# A nanobody against YuzB

The target was the UPF0349 protein YuzB from Bacillales.

Target sequence: MNPMIEFCVSNLAHGSQEARAILEKDPNLDVLEYGCLSYCGTCMESLFALVNGEVVMGETPAELVENIYTFIEENPMF

Starting nanobody, numbered sequentially along the chain: QVQLVESGGGVVQAGGSLRLSCAASGSSFTIYVLAWYRQAPGNVRRLVAAIGSRLGKTNYEDSVRGRFTISRDNAENTVSLQMNSLKPEDTAIYYCNVQSLDKETYELTDSWGQGTQVTVSS

Predicted starting complex, target first:
Amino acid sequence: MNPMIEFCVSNLAHGSQEARAILEKDPNLDVLEYGCLSYCGTCMESLFALVNGEVVMGETPAELVENIYTFIEENPMF
Amino acid sequence: QVQLVESGGGVVQAGGSLRLSCAASGSSFTIYVLAWYRQAPGNVRRLVAAIGSRLGKTNYEDSVRGRFTISRDNAENTVSLQMNSLKPEDTAIYYCNVQSLDKETYELTDSWGQGTQVTVSS
């Protein structure tokens, strides 16, 4: 069972594309893109993705990648 | 910066085997993905195999599945590609690729080796 990582097209355009580019190369992850995830205001000031439905944020693409992996390691799928 | 040193390429007859190796070196980096790509003349560079560093799962292009094995040395940032039952269609330049974080600059890095030629003859 691979963790599901979901990116919003608007946030990719805002700057999360660099994080997506790394994560989509990892065979352990299922990376998906949606047109709209209905995240407003605050999320447009940060980069983010959903990790198994939970919001994970970062101020830079590198921080987002690290926070995503850390979230997965601390929240194993049950 | 991550430096990649590839080795193990060469000329081999169809049905033979080769083992490619790629050592990632440098200071203060975290590796997320290690991969091998190949590029045959007149074609785009395409993924052959990848391994996730943190979670360990592997992926293979369909045409090499069951013949090639990607592996990682746990103590070293080294990735290998064991290539068995080689075919003339496997002839290509093979490139090592590493997705990493530079811990000093906190920037994501997409690093490539210089490539190693694999030639499979009849």

All structures and outcomes described here came from computational prediction, and none from experiment.

## CDR1 and the helix contacts

The first variant, V33->I in CDR1, was far inferior by the score to the starting design, which served as the reference. V33 had rested against target K25 and D26, but with isoleucine the model could not place the nanobody reliably. One added carbon may have been too much for a close fit.

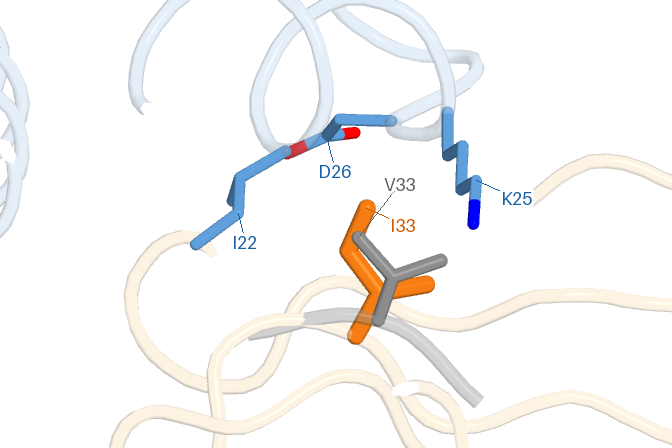
V33->I near target I22, K25 and D26, with the old side chain gray, the new one orange and target residues blue. In every panel, a dashed line is a polar contact in that particular model; the description keeps to bonds found in a majority of the models.

Pairing V33->E with Y106->H in CDR3 gave a variant that the calculation strongly disfavored. Y106 had lain against target A62 and E63, and no dependable complex emerged after the change. Glutamate at 33 might have been repelled by target D26, although either substitution could have been responsible.

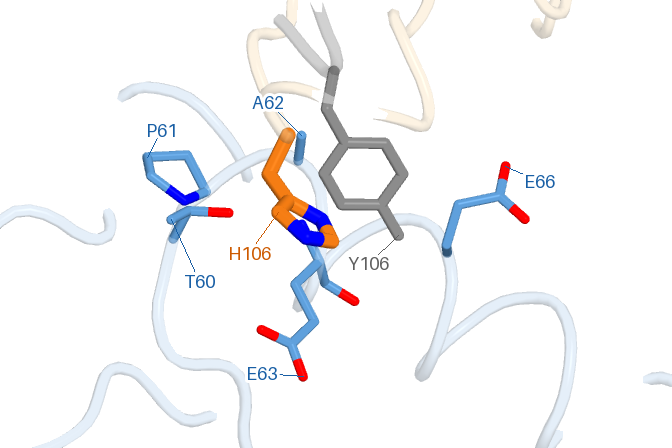
Y106->H near target A62, E63 and E66, laid onto the reference pose.

R54->L in CDR2, together with D110->Q in CDR3, left the score about level. R54 had formed salt bridges with target E66 and E73 and touched Y69, whereas leucine lay against Y69, I72 and E73. At binder position 110, a salt bridge to target K25 became a hydrogen bond. Elsewhere, binder Y32 lost its hold on target E66, and target A62 exchanged contact with binder Y106 for L101. New nonpolar contact may have offset the lost charge pairs. The reference was retained.

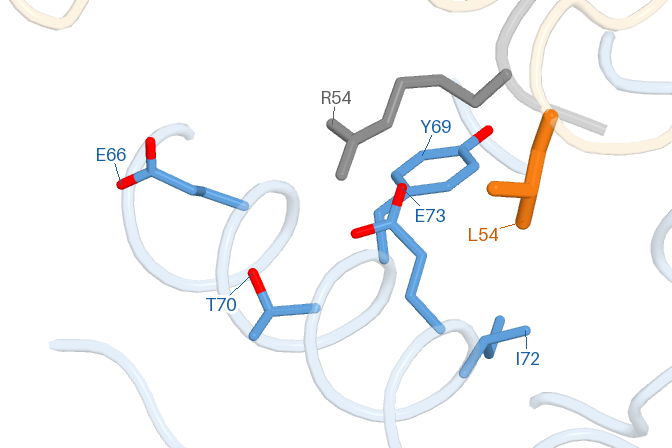
R54->L among target E66, Y69, I72 and E73.

The calculation heavily disfavored L108->R. This CDR3 leucine had nestled among target E18, I22, P61, A62 and V65, bridging two helices, and the arginine variant had no trustworthy pose. A long, charged side chain probably suited this largely nonpolar patch poorly, even with E18 at its edge.

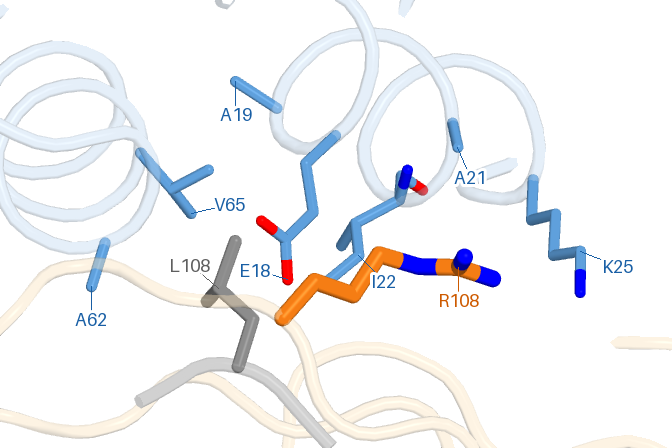
L108->R near target E18, I22, A62 and V65, laid onto the reference pose.

L101->K, also in CDR3, proved far inferior by the score. Leucine had leaned against target E66, so lysine might seem a natural salt-bridge partner, yet the model settled on no convincing complex. Leucine's nonpolar shape may have mattered more than an opposite charge.

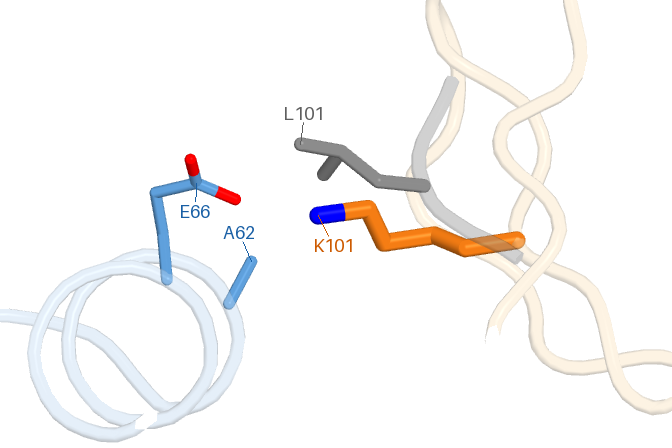
L101->K beside target A62 and E66.

The variant combining Y32->H in CDR1 with K57->R in CDR2 was strongly disfavored. Binder Y32 had covered target I22, V65, E66 and Y69 and hydrogen-bonded to E66. Binder K57 had lain along target P27 and N28, with a hydrogen bond to N2 and a backbone hydrogen bond to N28. The variant's placement was uncertain, and either the smaller ring or the bulkier cationic tip could have upset the fit.

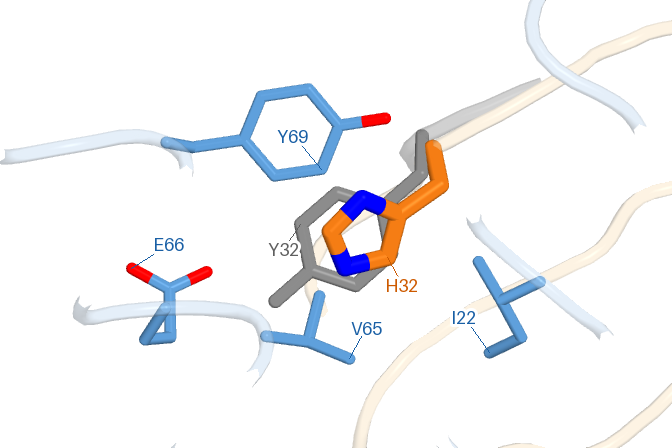
Y32->H near target I22, V65, E66 and Y69, laid onto the reference pose.

## Around target P27 and E66

With A50->L in CDR2, the design was much inferior by the score. Alanine's methyl group had touched the ring of target P27, and leucine yielded no reliable binding geometry. The larger side chain probably lacked room beside the proline.

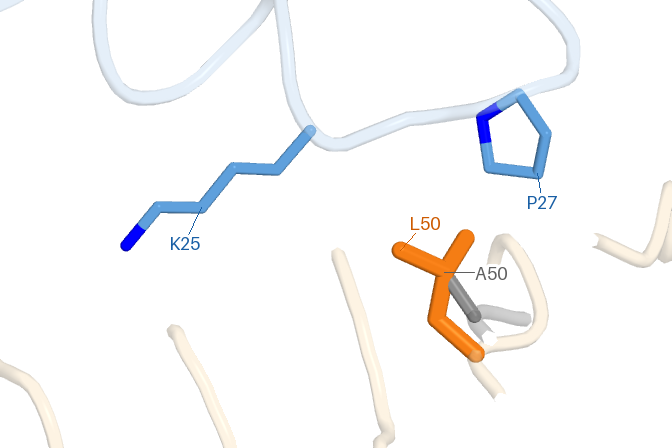
A50->L beside target K25 and P27.

Y32->S and Y106->D together were sharply disfavored by the calculation, and the complex could not be modelled with confidence. Serine removed the ring that had spanned target I22, V65 and Y69, while aspartate brought negative charge to a position next to target E63. Both were plausible liabilities, but their effects could not be separated.

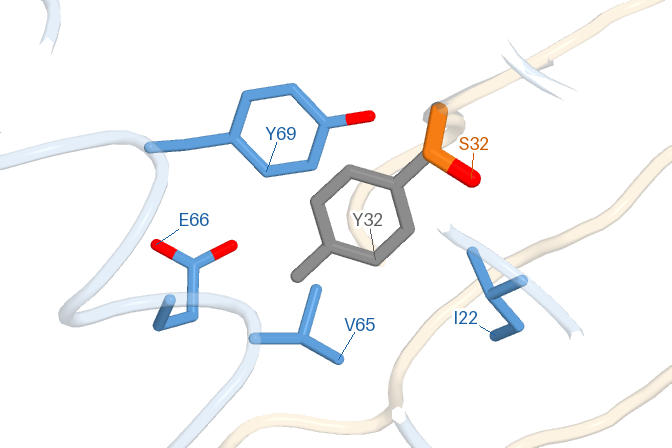
Y32->S near target I22, V65, E66 and Y69, laid onto the reference pose.

The variant L101->I was inferior by the score, though less severely than the lysine variant. No secure pose showed what became of the contact with target E66. Isoleucine matches leucine in size and nonpolar character but branches nearer the backbone, which suggested that shape mattered here.

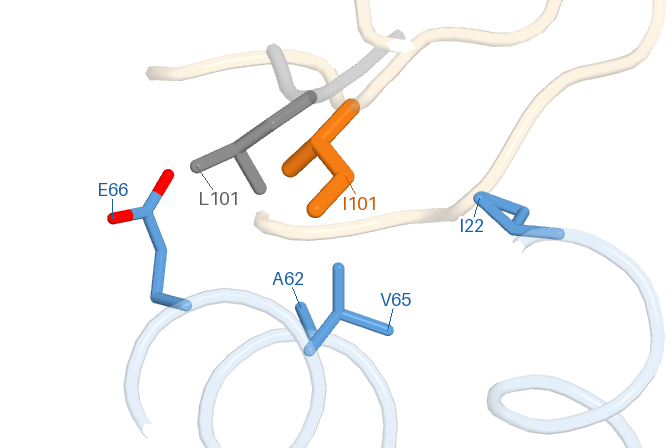
L101->I near target I22, A62, V65 and E66.

For V33->T with L101->Y, the result was far inferior by the score, again without a dependable pose. Threonine replaced a methyl with a hydroxyl beside target K25 and D26, and tyrosine put a large ring where leucine had met target E66. Both positions had been sensitive to single substitutions, so neither change could be singled out.

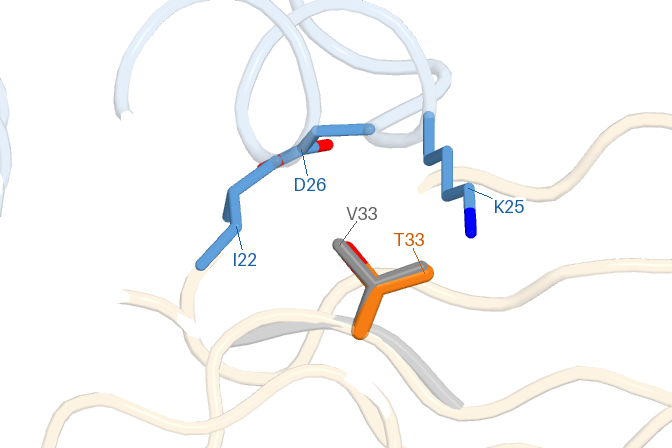
V33->T near target I22, K25 and D26, laid onto the reference pose.

The calculation was essentially indifferent to A50->T. Threonine kept alanine's contact with target P27 and added no other. Taken with the leucine variant, this suggested room for a small side chain but little reward for filling it. The starting design remained the reference.

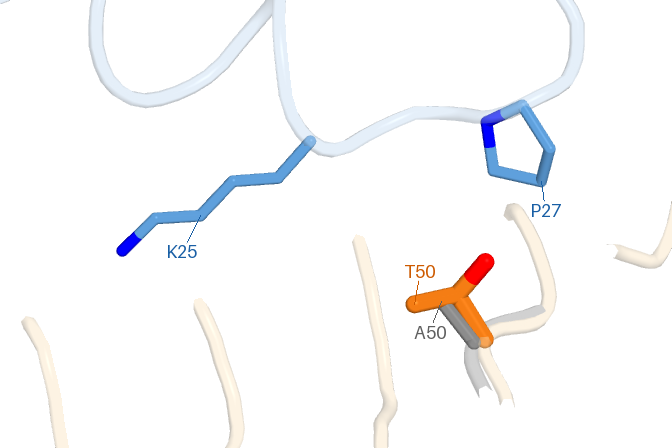
A50->T beside target K25 and P27.

## The CDR2 loop

S53->V was favored by the calculation and became the new reference. Neither serine nor valine made a persistent contact with the target, so the contacts did not explain the gain. Valine may have restricted the conformation of CDR2 and thereby influenced its neighbors.

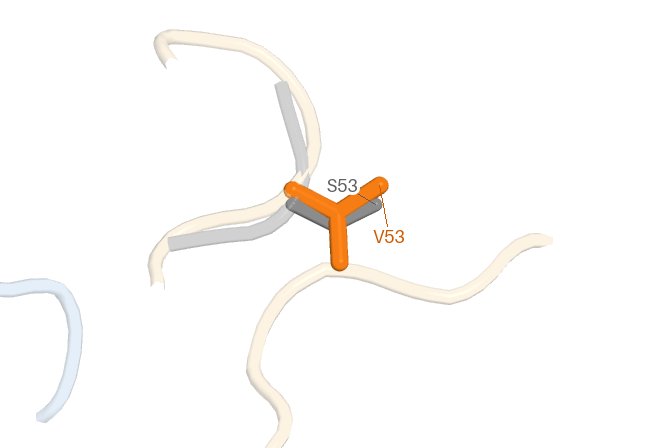
S53->V, with no target residue close enough to be drawn.

Against this reference, L55->S with G56->S was far inferior by the score. Binder L55 had touched target N28, Y69 and I72, while G56 only grazed N28. The model found no reliable arrangement for the variant. Loss of the leucine's nonpolar surface or of the glycine's backbone freedom could each have accounted for this.

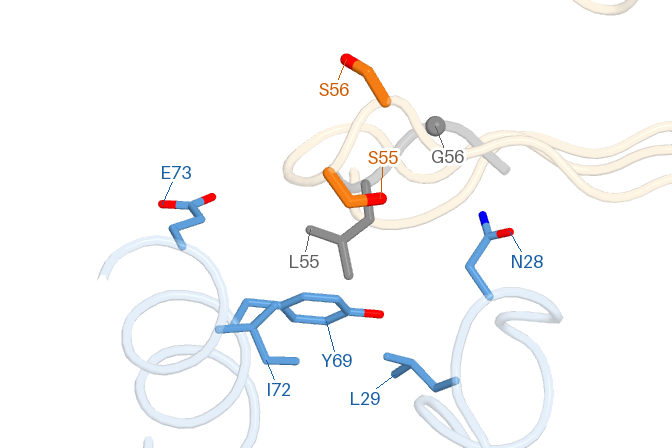
L55->S and G56->S near target N28, Y69, I72 and E73.

R54->L returned alongside L55->W, and this variant was superior by the score. Position 54 gave up its salt bridges to target E66 and E73, with leucine lying against N28, Y69 and E73. Tryptophan kept the contacts of L55 with target N28 and I72, lost Y69, reached P3 and gained a backbone hydrogen bond to N28. Binder Y106 took over from Y32 in touching and hydrogen-bonding to target E66, and L101 replaced Y106 against target A62.

The broad indole and the leucine may together have covered the surface between the target's loops and helix more fully, although neither was tested alone. Both were carried forward with V53 as the reference.

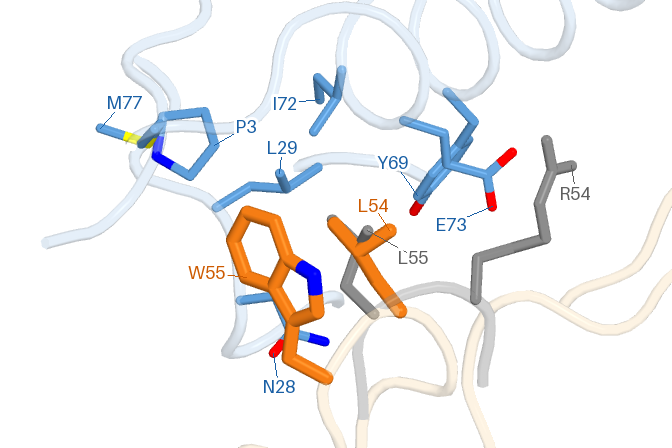
R54->L and L55->W near target P3, N28, Y69, I72 and E73.

Adding G52->A in CDR2 and E107->M in CDR3 was heavily disfavored by the calculation. Binder G52 had made a backbone hydrogen bond to target N28, whereas E107 merely brushed target A62. No credible pose remained. A methyl group crowding the close backbone approach was a plausible cause, but the methionine could not be excluded.

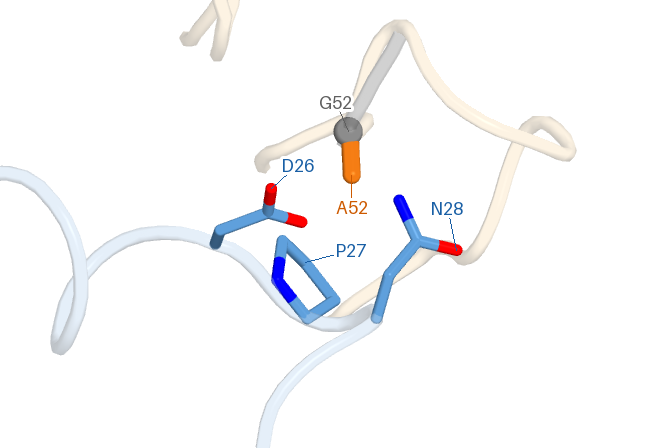
G52->A near target D26, P27 and N28, laid onto the reference pose.

## Side chains facing target K25, E66 and Y69

Q99->E with Y106->R, both in CDR3, was about equal to the reference by the score. Glutamate preserved glutamine's contacts with target I22 and K25 and added a salt bridge to K25. Arginine formed a salt bridge with target E66, replacing tyrosine's hydrogen bond to E66 and its contacts with E63 and E66. The charge pairs may only have repaid the lost ring contact and the cost of shedding water. Neither substitution was kept.

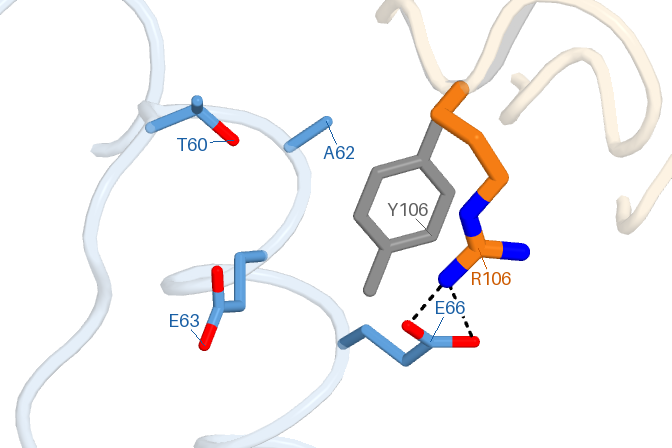
Y106->R near target T60, A62, E63 and E66.

Tried on the current reference, L101->I was disfavored by the calculation. This time the complex could be modelled: isoleucine retained leucine's contacts with target A62 and E66 and also reached V65. The contacts therefore did not explain the decline, but the same outcome in two backgrounds supported a preference for leucine's shape.

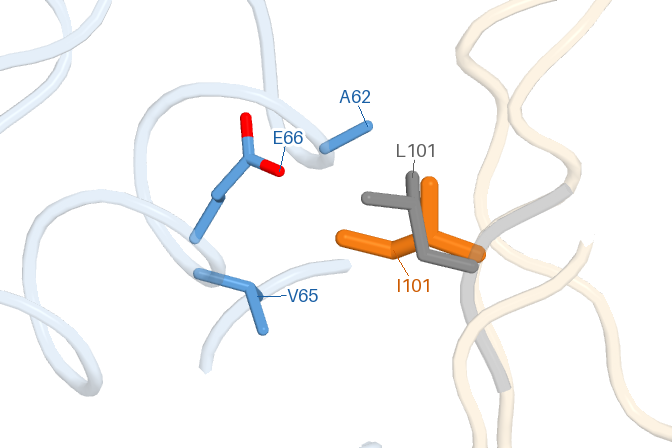
L101->I beside target A62, V65 and E66.

The substitution L54->S made the design far inferior by the score. Leucine had touched target N28, Y69 and E73, while serine made only glancing contact with Y69. Binder G52 also lost its backbone hydrogen bond to target N28 and W55 lost target P3, although Y106 regained target A62. Position 54 apparently needed enough bulk, which arginine and leucine both supplied, to reach Y69 and support the surrounding loop.

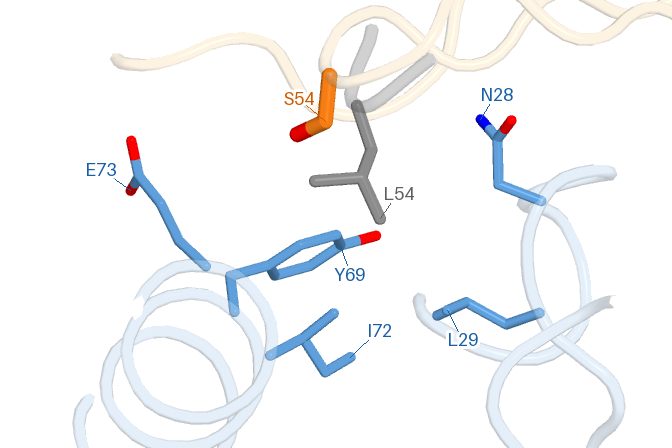
L54->S near target N28, Y69, I72 and E73.

## What the predictions favor at the YuzB surface

The best design carried S53->V, R54->L and L55->W. It was far superior to the starting design by the score, and its interface was predicted with moderate confidence.

Final sequence: QVQLVESGGGVVQAGGSLRLSCAASGSSFTIYVLAWYRQAPGNVRRLVAAIGVLWGKTNYEDSVRGRFTISRDNAENTVSLQMNSLKPEDTAIYYCNVQSLDKETYELTDSWGQGTQVTVSS

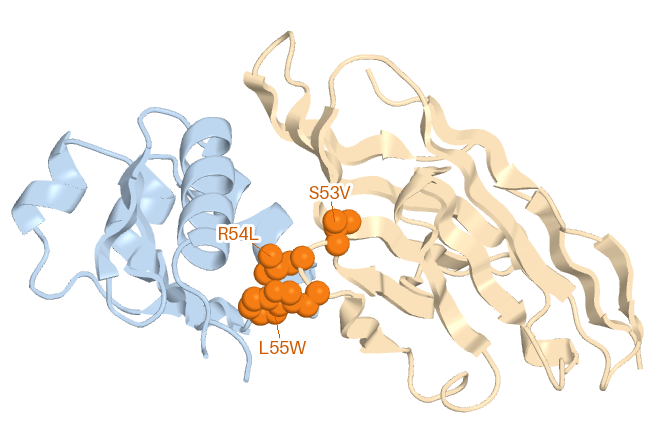
The final complex, with the target pale blue, the binder pale orange and side chains that differ from the start as orange spheres.

Across the target's helices, the predictions favored nonpolar side chains of particular shapes. Binder L108 covered the patch around target I22, P61, A62 and V65, and L101 met target A62 and E66. The ring of binder Y32 spanned target I22, V65 and Y69, although it was only ever replaced in paired substitutions.

Around target P3, N28, Y69 and I72, the favored arrangement was a bulky, nonpolar CDR2, with leucine at 54 and tryptophan at 55, accompanied by valine at the noncontacting position 53. Binder G52, W55 and K57 made backbone hydrogen bonds to target N28. Close to the target's K25–P27 stretch, the calculation preferred compact binder residues: valine at 33, and alanine or threonine at 50.

Polar contacts remained, with binder D110 paired to target K25, Y106 to target E66 and K57 to target N2, but adding salt bridges through positions 99 and 106 brought no predicted gain. The substitutions to avoid, by these predictions, were extra bulk at 33 or 50, positive charge at 101 or 108, isoleucine at 101, and a side chain as small as serine at 54.